The target is a DUF458 domain-containing protein.

Target sequence: MNDEIINNGHFFSPSKGNLSFGQVIKEIKSYIQEQPEFFYDIVVGCDSPSSDKPFFPIAIVVLRTGAGGRFFLKKMHYPDNFLKRFAHINWKNRILQEVYLSCELALSLRETLEKEFGKATSTFNYQFQYIHADVGEVGKTKEMVKEVVGLIRSNGFEPCIKPRSFAATVVADRYT

Starting minibinder: MNLVERLEVLVEEFEETGDEAVLQEFFDVANEAFAEEGYDKEKVYLIVIAFASLVSKPAFKIN

This is the structural model for those sequences.
Amino acid sequence: MNDEIINNGHFFSPSKGNLSFGQVIKEIKSYIQEQPEFFYDIVVGCDSPSSDKPFFPIAIVVLRTGAGGRFFLKKMHYPDNFLKRFAHINWKNRILQEVYLSCELALSLRETLEKEFGKATSTFNYQFQYIHADVGEVGKTKEMVKEVVGLIRSNGFEPCIKPRSFAATVVADRYT
Amino acid sequence: MNLVERLEVLVEEFEETGDEAVLQEFFDVANEAFAEEGYDKEKVYLIVIAFASLVSKPAFKIN
Repeated sequence: MNDEIINNGHFFSPSKGNLSFGQVIKEIKSYIQEQPEFFYDIVVGCDSPSSDKPFFPIAIVVLRTGAGGRFFLKKMHYPDNFLKRFAHINWKNRILQEVYLSCELALSLRETLEKEFGKATSTFNYQFQYIHADVGEVGKTKEMVKEVVGLIRSNGFEPCIKPRSFAATVVADRYT
Repeated sequence: MNLVERLEVLVEEFEETGDEAVLQEFFDVANEAFAEEGYDKEKVYLIVIAFASLVSKPAFKIN
């Protein structure tokens, strides 16, 4: 496995601007150490738009349970000839690429945090178990759920998938 | 208006204006949503969707 995902471009933090992967690690550690009495939940997800030239925004979300959170953003871009694999009609390939990118980043992040907070500290109360995937038990993506769940779990994570209350036609625009 | 609906409005306002104050408000509202009692997987899903919508806008600049 290569380190392309962590070395390609920058991460973005709303409060700190562009960051390297190492700087993201330091920010996460600082955030947790500021209020170590809270429980922290770390989630990674990637959700690319349906288009002829998709791109792959990846989010690292650090939840301070009941008290807010922090976000770190990365946008993966590829040459146009590579993006053809993920165009609108190839939506299954796009979903698999999202899961692949999320898992690769999550594995690198988890490994680095374990080295930093490690076996040696009981002062940090966090978990890093979930990968968000844009598939659901209802609708077009239903046929992929078992494959996506299996892929996420084979990498040592649990999926956070589309709730059953979301039909394939139910989106945020129903609130307008 | 619930907090997720407000995030969506802020995404559209940011696209129209490119105003950094609107972007900051988006992140403040997202933090408020994470702090709500009764937070669950459905709220995580909705917030991630709003976030993806934000970063997809041409006005959002990330290197």

All structures and binding outcomes here are computed predictions, with no measurements behind them.

The first variant makes the change F27M in binder helix 2, where F27 rests against target P14 and F71. The binding outlook is likely negative. No reliable bound arrangement emerges, perhaps because flexible methionine cannot reproduce the flat ring's fit against these two cyclic side chains. The starting design remains the baseline, the best design so far, on which the next variant is built.

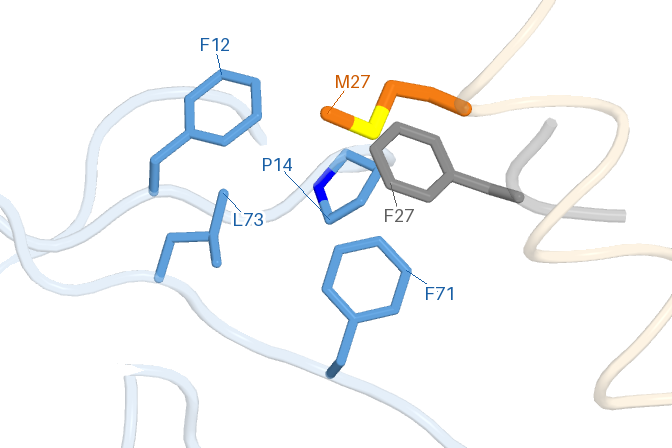
F27M is shown with target F12, P14, F71 and L73, with the old side chain gray, the new one orange and target residues blue. Each close-up shows one of several predicted models, with close polar atoms joined by dashes; some don't hold up in repeat predictions, and the text doesn't count them.

A30L and A35W enlarge two helix 2 alanines that touch target F71 and A67, respectively. The prediction: a worse binder. Its placement is uncertain. Either larger side chain may crowd the target, but their effects cannot be separated.

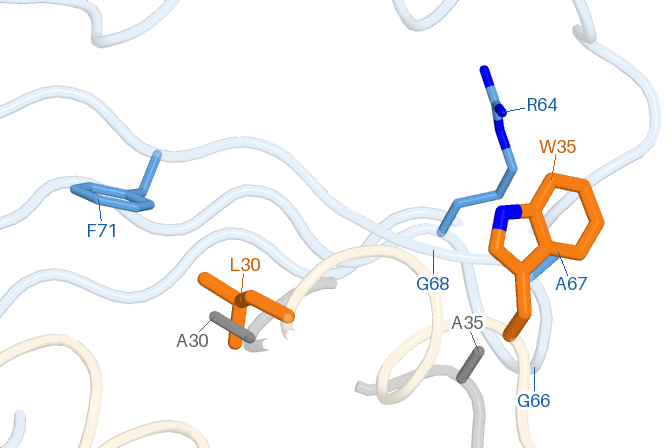
A30L and A35W are shown with target R64, G66, A67, G68 and F71.

In helix 3, F51L replaces a ring lying against target A59 and L73. With this change, predicted binding gets better. The binder shifts, and L51 meets target F71 and L73. Binder F27 gains target F12 and L73, while binder Y45 loses its hydrogen bond to target D134 and its contact with F166. The smaller leucine probably lets the helices settle more comfortably on this nonpolar surface. F51L enters the baseline.

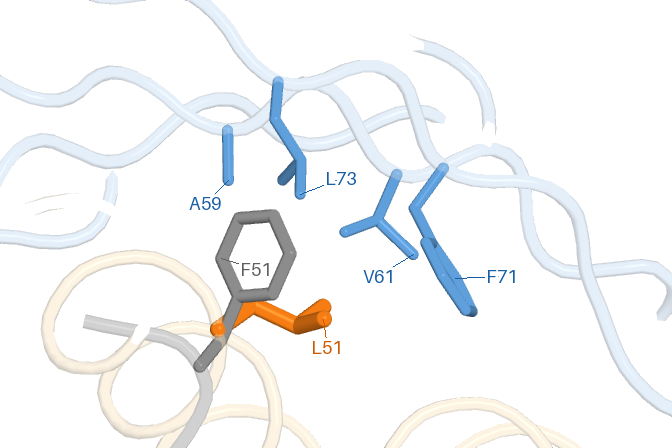
F51L is shown with target A59, V61, F71 and L73.

S53N in helix 3 and K57W in the following loop alter residues that only graze target D47 and K75, respectively. What follows is a predicted impairment of binding. No dependable complex is found, so contacts cannot explain the loss.

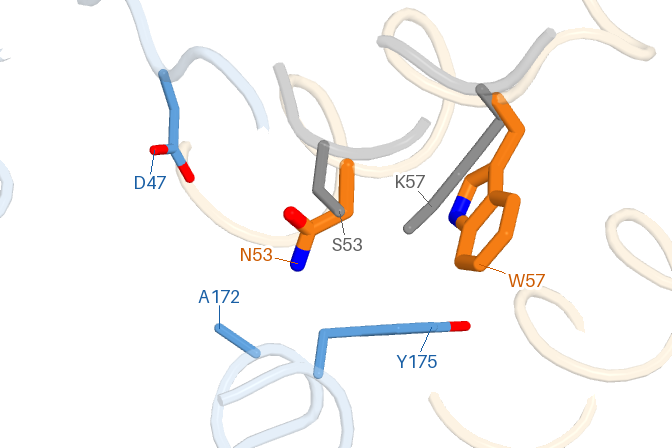
S53N and K57W are shown with target D47, A172 and Y175.

Y45K replaces a helix 3 tyrosine that nestles against target H132, C160, I161, K162 and P163 and hydrogen-bonds to the A133 backbone. The predicted call is reduced binding. The variant has no clear placement, plausibly because lysine lacks the broad ring that spans this patch.

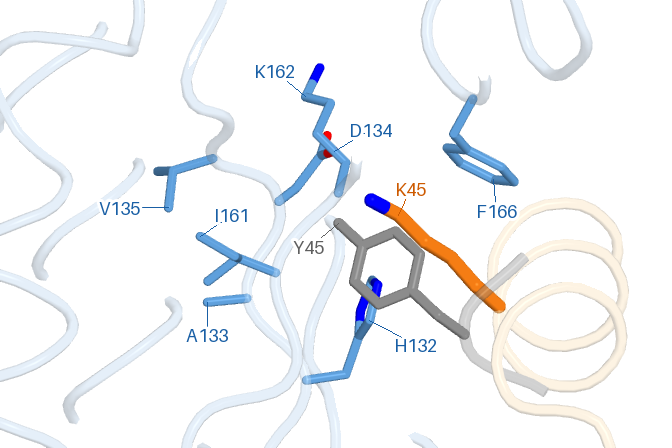
Y45K is shown with target H132, A133, D134, V135, I161, K162 and F166.

V55L lengthens a helix 3 side chain touching target P57, L73 and K75. The binding outlook is likely neutral. L55 keeps P57 and L73, and the binder shifts so that its Y39, K41 and V44 pack against target D41, C160 and V43, respectively. These gains may offset the lost K75 contact. The baseline keeps valine.

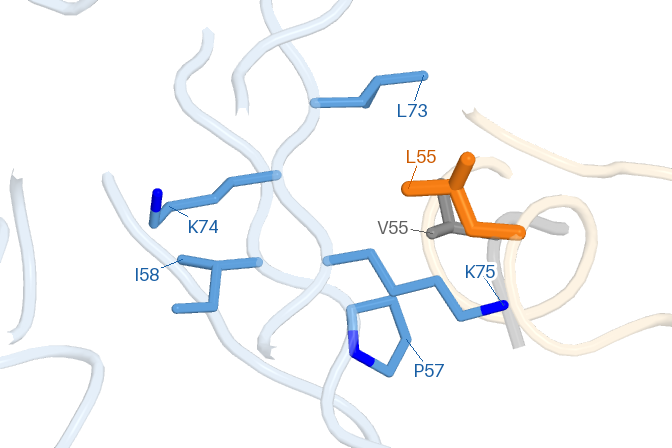
V55L is shown with target P57, I58, L73, K74 and K75.

K41E and I49S come together in helix 3, where K41 has no consistent partner and I49 leans on target D47. The prediction: a far worse binder. No convincing complex results. Serine may give up useful packing, or the reversed charge may be unfavorable, but neither change is tested alone.

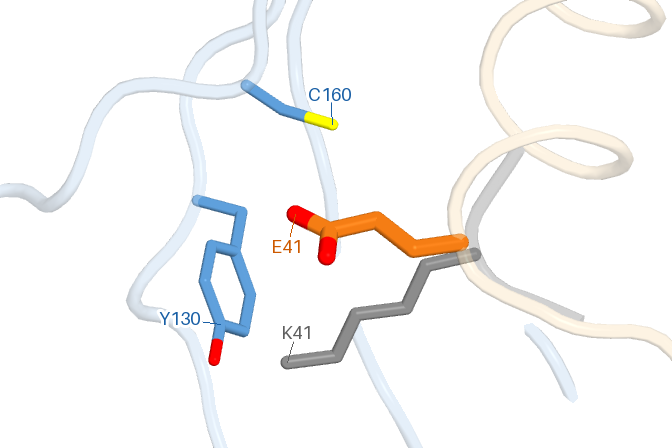
K41E, with the variant laid onto the earlier design's pose, is shown with target Y130 and C160.

E37Y changes a helix 2 residue with no lasting target contact, and Y39R replaces a loop tyrosine hydrogen-bonded to target D41. When it comes to this pair, predicted binding gets far better. R39 lies against target T65, while Y37 still has no regular partner. These contacts hardly explain so large a gain, and neither change can be credited alone. Both enter the baseline.

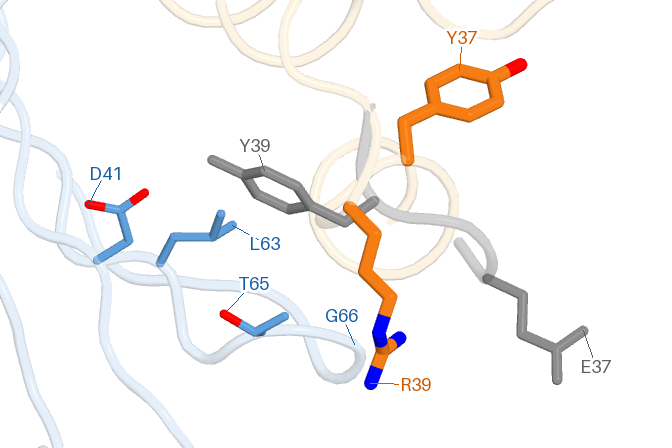
E37Y and Y39R are shown with target D41, L63, T65 and G66.

V44A trims a helix 3 valine that touches target L63. What follows is a large predicted impairment. A44 still reaches L63, but binder K41 trades its hydrogen bond to target Y130 for a salt bridge with target D41. Binder F34 gains target G69, and binder A30 loses target F71. Alanine probably leaves a gap for which the new contacts cannot compensate.

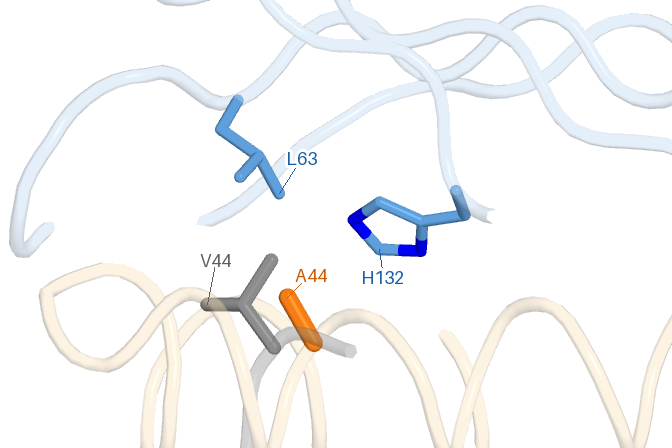
V44A is shown with target L63 and H132.

F27Y and F34Y add hydroxyls to two helix 2 rings. The first touches target F12, P14 and F71, and the second target V61, L63, G68 and F71. The predicted call is greatly reduced binding. The binder cannot be placed reliably. Burying a hydroxyl without a hydrogen-bond partner is costly, which could apply at either site.

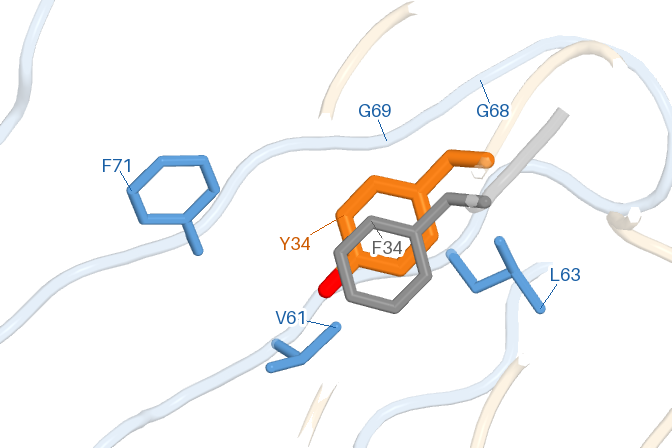
F34Y is shown with target V61, L63, G68, G69 and F71.

K41L replaces the helix 3 lysine, which in the current baseline both lies against and hydrogen-bonds to target Y130. The predicted binding outlook is strongly negative. L41 merely brushes target C160. Leucine is shorter and has no side-chain hydrogen-bond donor, so losing the Y130 interaction is a likely cause.

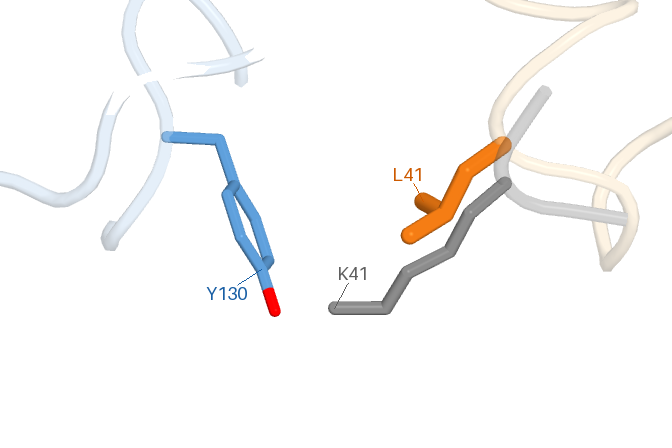
K41L is shown with target Y130.

V44H puts a polar ring in place of the helix 3 valine beside target L63. The prediction: a far worse binder. H44 retains L63, but binder F27 loses target F71 and binder A52 loses target P57. Taken with V44A, this suggests a snug nonpolar site that suits valine's size and shape.

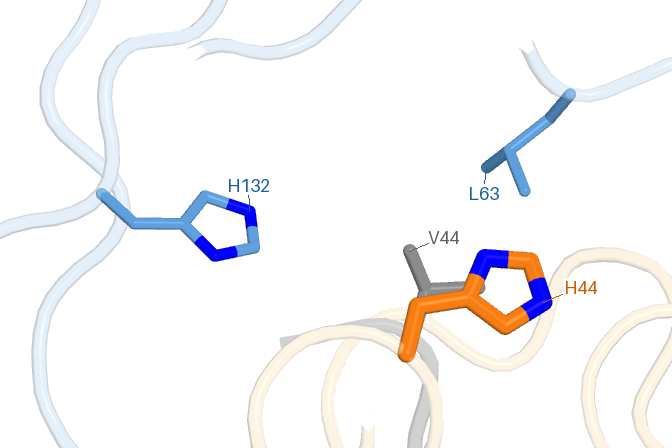
V44H is shown with target L63 and H132.

A52P alters a helix 3 alanine in contact with target P57. With proline here, predicted binding gets far worse. P52 touches target P57 and A59, while binder V55 loses its packing against target K75. Proline lacks the backbone NH that helical hydrogen bonding needs, so distortion may outweigh the added contact.

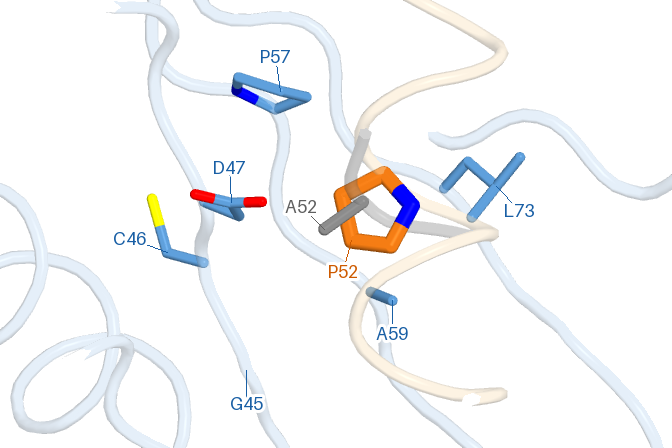
A52P is shown with target G45, C46, D47, P57, A59 and L73.

A52L gives the same alanine beside target P57 a longer, branched side chain. What follows is a predicted enhancement of binding. L52 keeps P57 and extends to target G45, C46, D47, I58 and A59. Leucine appears to fill vacant space over these strands and, unlike proline, is well suited to a helix. A52L enters the baseline.

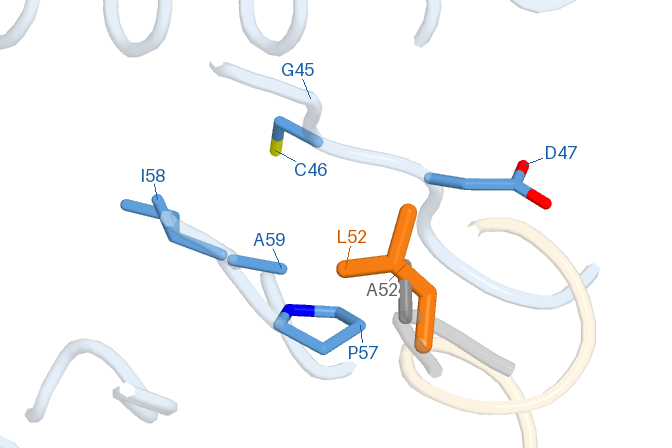
A52L is shown with target G45, C46, D47, P57, I58 and A59.

K43R exchanges positive side chains at a helix 3 position with no persistent target contact. The predicted call is essentially unchanged binding. R43 finds no stable partner either, which probably explains the tolerance. The baseline keeps lysine.

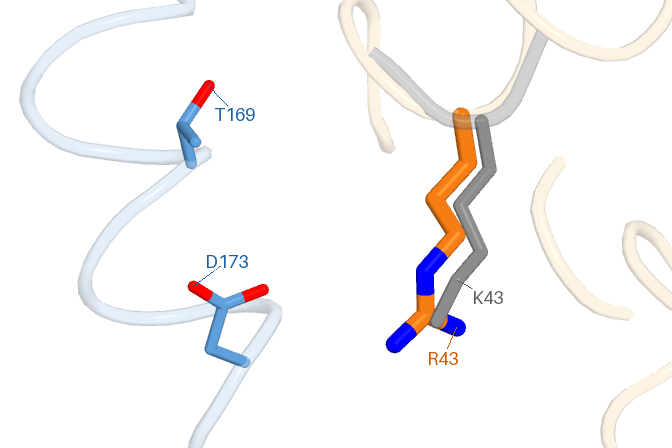
K43R is shown with target T169 and D173.

I62V shortens a residue in the binder's terminal loop that touches target F12 and K74. The binding outlook is likely neutral. V62 holds F12 but lets go of K74, suggesting that the latter contact adds little. Isoleucine stays.

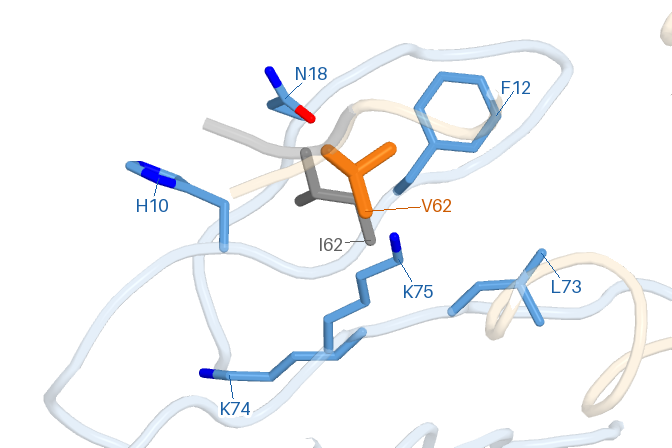
I62V is shown with target H10, F12, N18, L73, K74 and K75.

V55M replaces the helix 3 valine that contacts target P57, L73 and K75 and makes a backbone hydrogen bond to K75. The prediction: about the same binding. M55 meets target P57, L73 and K74. Like leucine here, it preserves the P57 and L73 contacts, which may be the ones that matter. The change is not carried forward.

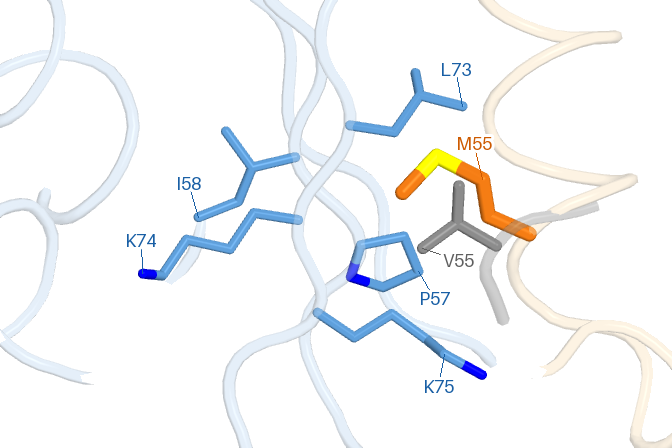
V55M is shown with target P57, I58, L73, K74 and K75.

The best design overall carries E37Y, Y39R, F51L and A52L. It is predicted to bind far better than the starting design, and its interface is modelled with confidence.

Final sequence: MNLVERLEVLVEEFEETGDEAVLQEFFDVANEAFAEYGRDKEKVYLIVIALLSLVSKPAFKIN

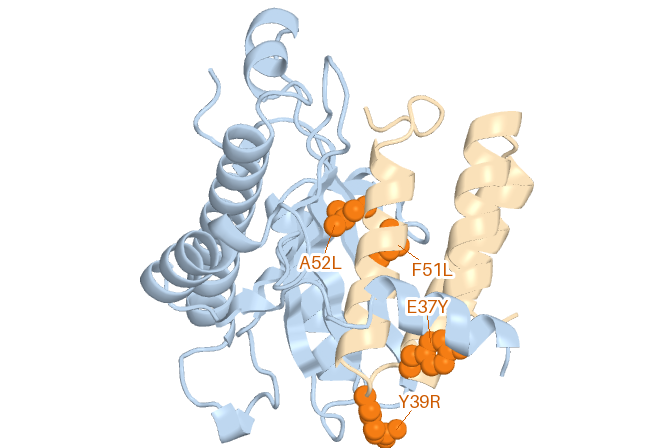
The whole final complex is shown with the target pale blue, the binder pale orange and side chains that differ from the start as orange spheres.

Against this target, the predictions favor a largely nonpolar face built from two binder helices. On helix 2, they favor phenylalanines at 27 and 34, which together cover target F12, P14, V61, L63, F71 and L73. On helix 3, they favor valine at 44 against target L63, leucine at 51 against target F71, and leucine at 52 across target G45 to D47 and P57 to A59. They also favor two side chains able to both pack and hydrogen-bond: lysine at 41 beside target Y130, and tyrosine at 45 against target H132, A133 and C160 to P163. Binder Y37 and R39 are favored as a pair, for reasons that remain unclear.

Binder positions 43, 55 and 62 tolerate the conservative changes tried. The predictions argue against methionine at 27, leucine at 41, alanine or histidine at 44, lysine at 45 and proline at 52. They also disfavor added bulk at 30 and 35, hydroxyls at 27 and 34, S53N with K57W, and K41E with I49S, although each of these warnings applies only to the pair.